The surface covered by this minibinder lay on a ComEA family DNA-binding protein from Mycobacteriales. It consisted of a helical patch of small, mostly nonpolar side chains, bordered by glutamates and a short loop.

Target sequence: MRPRSVGCCRRTERRPTAGALGEAAAPGRVSLNSATEADLDALPGVGPVTAAAIVAWREENGPFASVEQLAEVTGIGPARLQKLTDLVVP

Starting binder: SPEERRERRQLIRLFFDFLFRLRNAGDAISEETARRIIDELDRMLRRNPDLARFLKRHNRRFLERAGGLSPYARRLARELLRRIDRVDRAFNQ

No binder described here was made or tested; structures and binding outcomes alike were computed.

Helices 1 and 3 of the binder faced the target's Val49, Ala52, Ala53 and Ala56, its loop residues Thr74 and Gly75, and the acidic Glu37, Glu59 and Glu60. Swaps refer to binder positions, and each mutant was compared with its parent, the best design up to that point.

## Asp17Thr/Phe20Tyr

Here Asp17Thr/Phe20Tyr sharply lowered predicted binding. In helix 1 of the parent, Asp17 hydrogen-bonded to target Thr74, while Phe20 lay against target Val49, Thr74 and Gly75. The mutant could not be placed reliably. Losing the carboxylate or adding a hydroxyl to the ring might have been responsible, and the parent was kept.

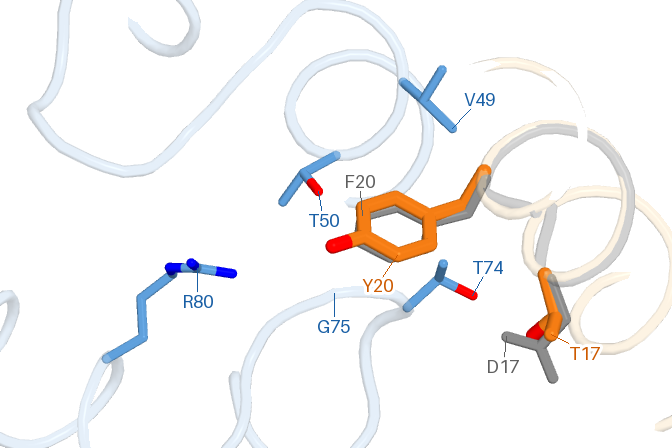
Asp17Thr/Phe20Tyr laid onto the parent's pose near target Val49, Thr74 and Gly75, with old side chains gray, new ones orange and target residues blue. These views use one predicted model apiece and draw its polar contacts as dashes; the text goes by what most predictions agree on, which may be fewer bonds.

## Arg61Tyr

Predicted binding with Arg61Tyr worsened greatly. Arg61, in binder helix 3, had formed a salt bridge with target Glu37. Tyrosine has no positive charge to offer that partner, which may explain why no dependable complex emerged. Arginine stayed.

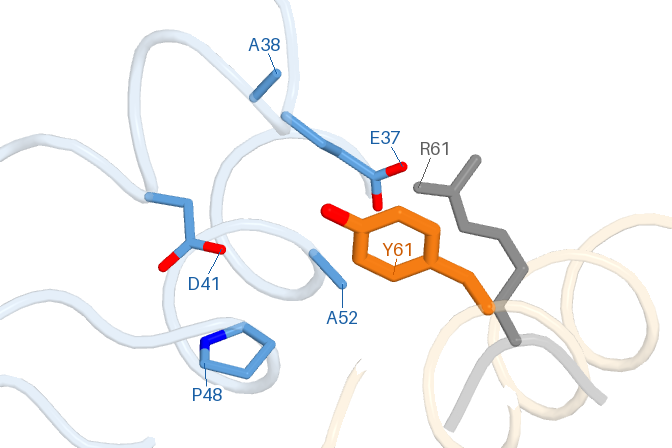
Arg61Tyr beside target Glu37, Asp41, Pro48 and Ala52.

## Asp17Asn

The Asp17Asn mutant showed far poorer predicted binding and was dropped. Its position on the target was uncertain. Asparagine nearly matches aspartate in shape but is neutral, suggesting that the hydrogen bond to target Thr74 depended on a strong, charged acceptor.

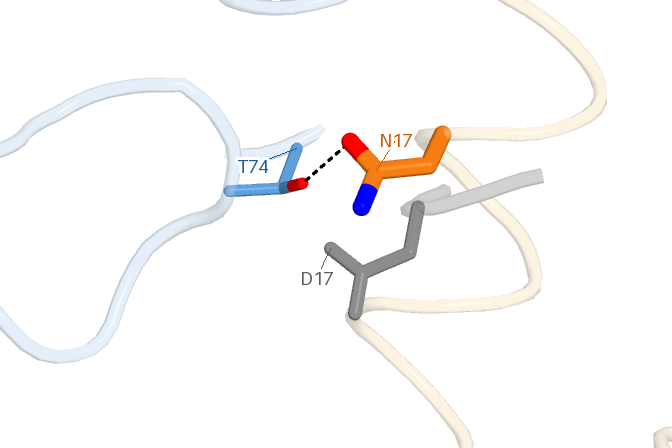
Asp17Asn beside target Thr74.

## Arg61Lys/Phe91Tyr

The Arg61Lys/Phe91Tyr mutant was predicted to associate more readily than the parent, and replaced it. Binder Lys61 preserved the salt bridge to target Glu37 and also nestled against that residue. Position 91, in helix 4, made no lasting target contact with either ring. Lysine evidently suited the acidic site, although the gain could not be assigned to either swap alone.

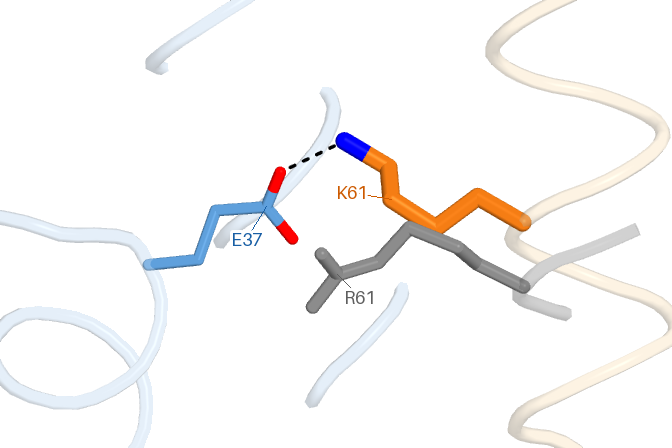
Arg61Lys beside target Glu37.

## Asp17Ser

With Asp17Ser, the binder was expected to hold the target far more loosely, so aspartate remained. The mutant had no well-defined placement. Serine can form hydrogen bonds, but its short, neutral side chain was probably a poor substitute for the carboxylate at target Thr74.

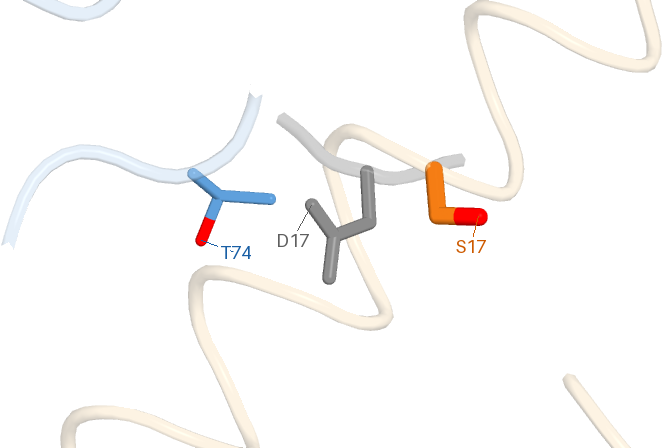
Asp17Ser beside target Thr74.

## Arg13Thr/Phe16Tyr

Here Arg13Thr/Phe16Tyr cut predicted binding severely, and neither swap was retained. In helix 1, Arg13 had hydrogen-bonded to the backbone of target Glu72, and Phe16 had covered target Ala52, Ala53, Ala56 and Thr74. No reliable arrangement survived. Threonine lacks arginine's reach, and tyrosine brings a hydroxyl to a largely nonpolar patch; either could have mattered.

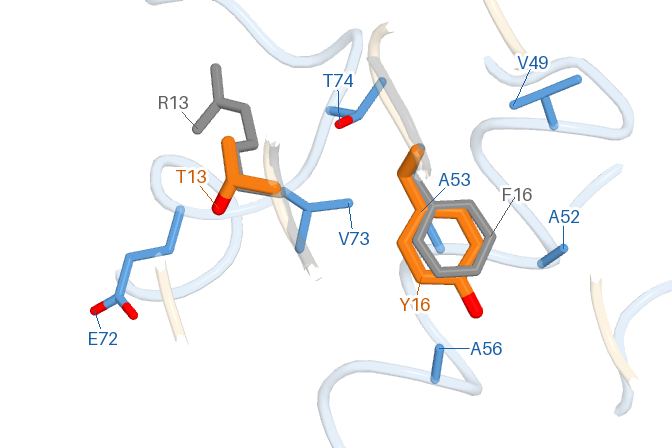
Arg13Thr/Phe16Tyr laid onto the parent's pose near target Ala52, Ala53, Ala56, Glu72 and Thr74.

## Arg13Gln

Computed binding with Arg13Gln fell steeply, and the parent stood. The complex became too uncertain to interpret. Glutamine can donate hydrogen bonds but, like threonine, is shorter than arginine and uncharged, so reaching the backbone of target Glu72 may have required a long, cationic side chain.

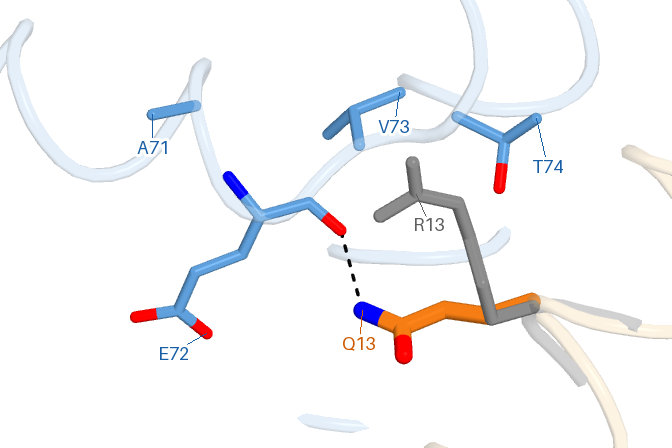
Arg13Gln beside target Ala71, Glu72, Val73 and Thr74.

## Ala28Glu/Asn59Leu

The Ala28Glu/Asn59Leu mutant showed essentially unchanged predicted binding and was not adopted. Binder position 28, in a loop, and position 59, in helix 3, had no persistent contact with the target before or after, which plausibly accounted for their tolerance.

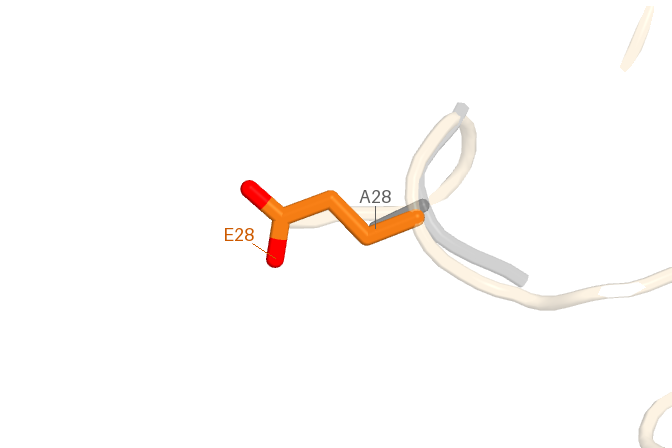
Ala28Glu, with no target residue close enough to be drawn.

## His58Lys

The His58Lys mutant was predicted to associate far less readily and was discarded. In the parent's helix 3, His58 rested on target Ala56 and hydrogen-bonded to target Glu59. Lysine gave no trustworthy binding geometry despite its complementary charge. A compact ring may have combined packing and hydrogen bonding better than a flexible chain could.

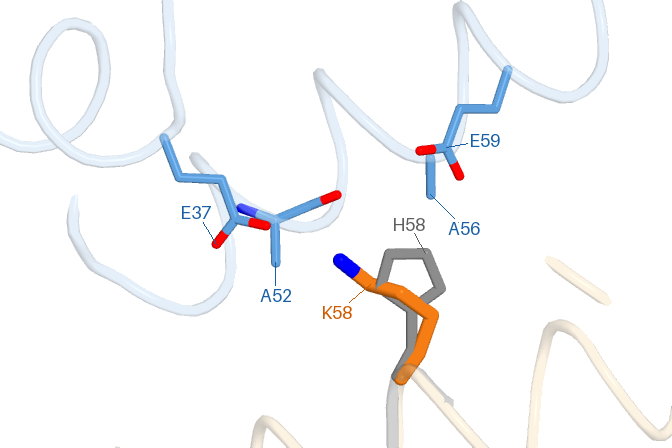
His58Lys laid onto the parent's pose near target Ala52, Ala56 and Glu59.

## Arg9Trp

With Arg9Trp, the modelled binder held the target much more loosely, and the swap was rejected. Arg9, in helix 1, only grazed target Asn61 in the parent, yet the mutant could not be positioned with confidence. So slight a contact did not explain the loss; added bulk or lost charge near the acidic border might have contributed.

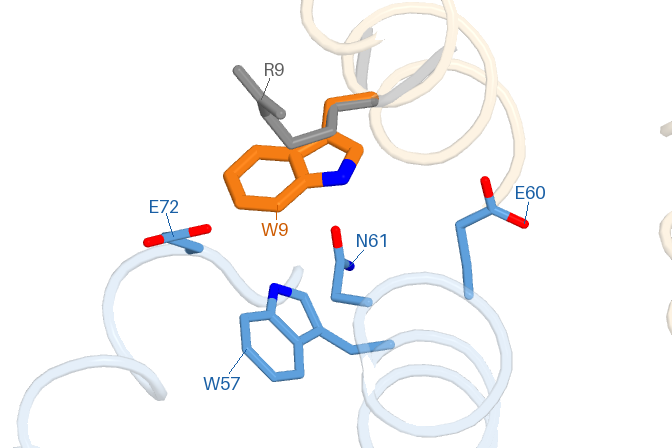
Arg9Trp laid onto the parent's pose near target Trp57, Glu60, Asn61 and Glu72.

## Asp17Ala

Here Asp17Ala greatly reduced predicted binding, leaving the parent in place. The mutant's location on the target was unresolved. Alanine favors helices, but its methyl group cannot hydrogen-bond to target Thr74, again pointing to a need for the carboxylate.

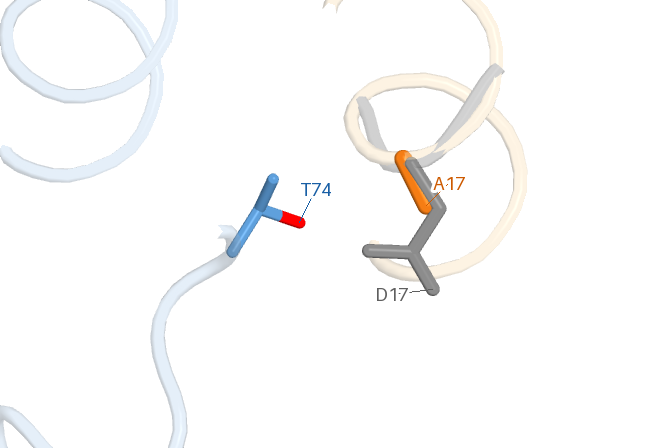
Asp17Ala laid onto the parent's pose near target Thr74.

## Phe20Ser

Predicted binding with Phe20Ser deteriorated badly, so phenylalanine was kept. The binder's ring had spanned target Val49, Thr74 and Gly75, and without it no convincing complex formed. Small, polar serine presumably left this surface uncovered.

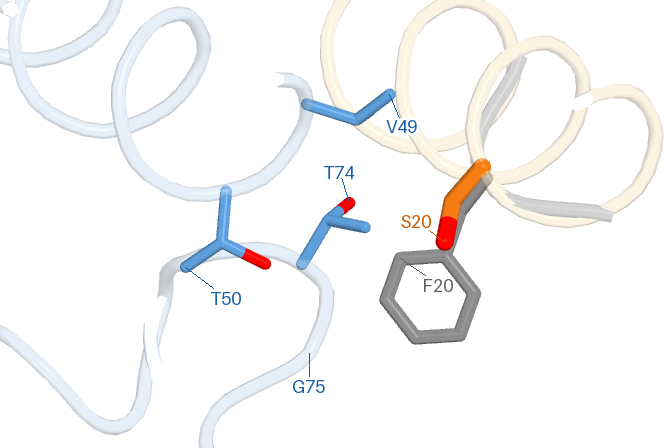
Phe20Ser laid onto the parent's pose near target Val49, Thr50, Thr74 and Gly75.

## Arg23Ala

The Arg23Ala mutant showed better predicted binding and became the parent. Arg23, in helix 1, had leaned on target Pro48 and Val49, whereas alanine merely brushed Val49. Reduced contact did not itself explain the gain. Possibly a flexible, charged side chain had been costly to hold against nonpolar residues without a salt bridge.

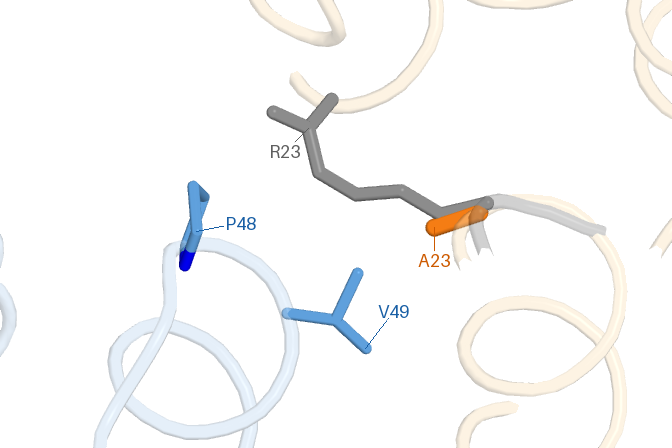
Arg23Ala beside target Pro48 and Val49.

## Arg9Leu/Ile12Met

The Arg9Leu/Ile12Met mutant was expected to associate much less readily and was set aside. In helix 1, Leu9 settled against target Glu60 and Asn61, and Met12 added target Ala56 to isoleucine's contact with Glu60. However, binder Arg57 lost its salt bridge and His58 its hydrogen bond to target Glu59. The extra packing apparently did not repay these losses, though neither swap could be singled out.

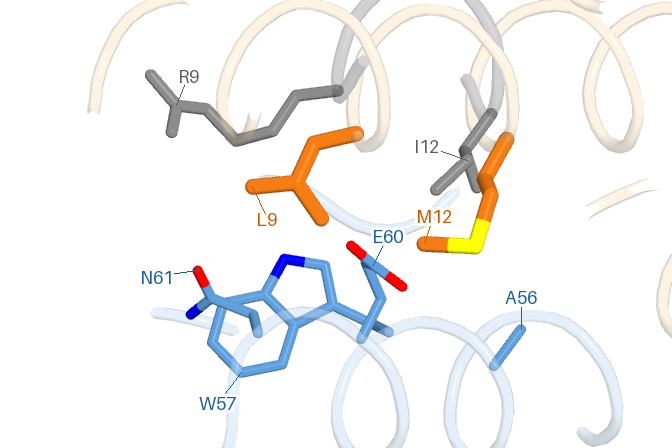
Arg9Leu/Ile12Met beside target Ala56, Trp57, Glu60 and Asn61.

## Asp17Ser

On the parent now carrying Ala23, Asp17Ser was again predicted to bind far more loosely and was not kept. This time the complex could be interpreted: Ser17 scarcely reached target Thr74, and the hydrogen bond from position 17 was gone. Binder Arg13 gained a backbone hydrogen bond with Thr74, which seemingly could not compensate.

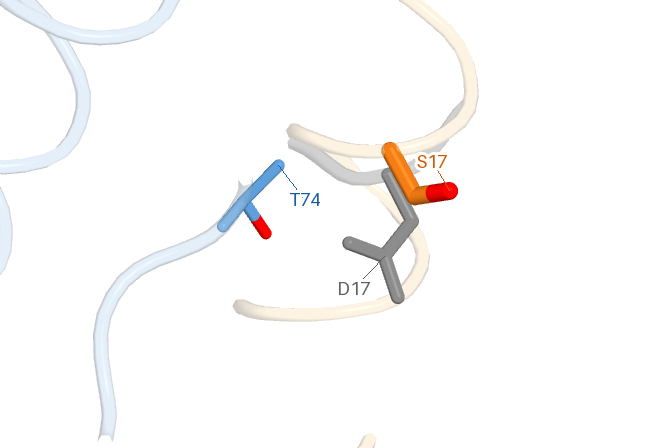
Asp17Ser beside target Thr74.

## Asp17Lys

Here Asp17Lys drastically lowered predicted binding, and aspartate stayed. The binder adopted a different pose, with Lys17 making only glancing contact with target Glu37. Exchanging a negative acceptor for a long, positive donor probably removed the anchor at target Thr74.

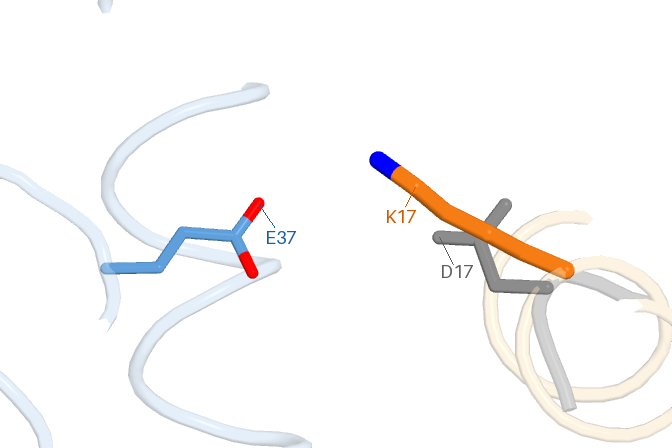
Asp17Lys near target Glu37, with the old binder laid onto the new pose.

## Phe54Met

Predicted binding with Phe54Met improved, and the swap was carried forward. In helix 3, methionine lay against target Ala56 and Glu59 just as phenylalanine had, while binder His58 gained contact with target Ala52. The slimmer, more flexible side chain may have let the helix seat more snugly.

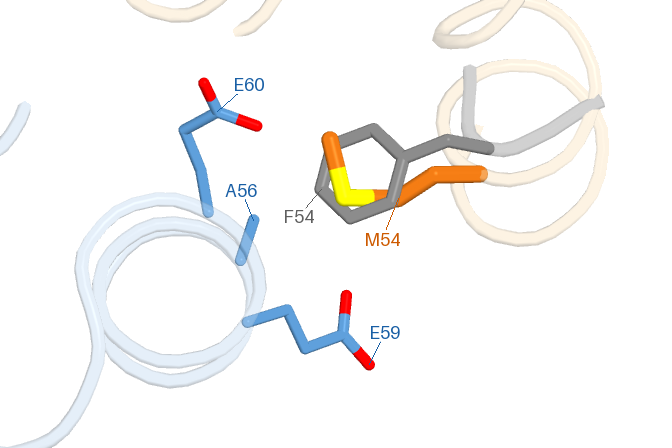
Phe54Met beside target Ala56, Glu59 and Glu60.

## Leu19Tyr

The Leu19Tyr mutant showed poorer predicted binding and was passed over. Either side chain at this helix 1 position only skimmed target Val49. Elsewhere, binder Phe62 gained contact with target Ala52 and binder Arg65 with target Pro48, but His58 lost its hydrogen bond to target Glu59. The larger ring perhaps nudged helix 3, trading a polar link for less useful packing.

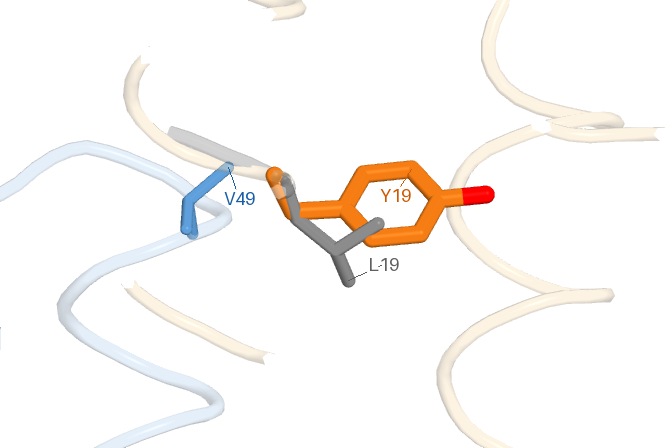
Leu19Tyr beside target Val49.

## Phe16Leu

The Phe16Leu mutant was predicted to associate far less readily, and the parent was retained. No credible placement remained. Leucine is hydrophobic but lacks the broad, flat face with which binder Phe16 covered target Ala52, Ala53, Ala56 and Thr74, suggesting that shape mattered as well as nonpolar character.

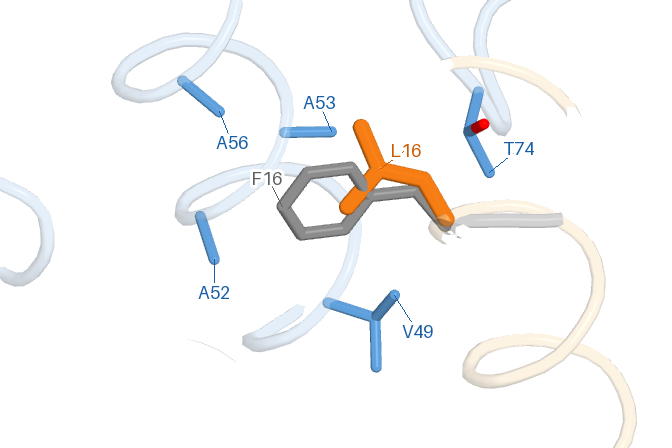
Phe16Leu laid onto the parent's pose near target Ala52, Ala53, Ala56 and Thr74.

## The resulting interface

The best design carried Arg23Ala/Phe54Met/Arg61Lys/Phe91Tyr. It was predicted to bind far better than the starting binder, through a confidently modelled interface.

Final binder: SPEERRERRQLIRLFFDFLFRLANAGDAISEETARRIIDELDRMLRRNPDLARMLKRHNRKFLERAGGLSPYARRLARELLRRIDRVDRAYNQ

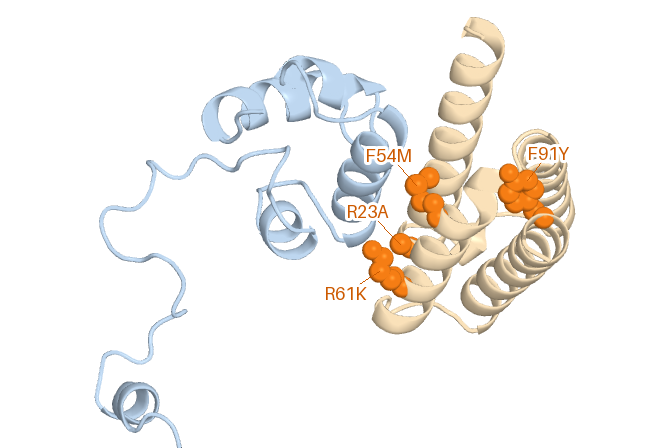
The whole final complex, with the target pale blue, the binder pale orange and side chains that differ from the start as orange spheres.

The predictions favored a binder whose helix 1 covered the target's nonpolar patch with phenylalanines at positions 16 and 20 and gripped its loop with precise hydrogen bonds. These came from Asp17 to target Thr74 and from Arg13 to the backbone of target Glu72. No replacement tried at these positions was tolerated.

Along helix 3, they favored flexible, nonpolar methionine at 54, histidine at 58 to bond with target Glu59, and a positive charge at 61 facing target Glu37. Binder Arg8, Arg57 and Arg65 formed salt bridges with target Glu60, Glu59 and Glu37, respectively, and binder Phe62 met target Val49, though none of these binder residues was varied. At position 23, small alanine was preferred to arginine.

The changes to avoid, on this computed evidence, were removing the carboxylate at 17, shrinking either helix 1 phenylalanine at the interface, placing bulky aromatics at 9, 19 or 61, and gaining packing at the expense of the polar links to target Glu59.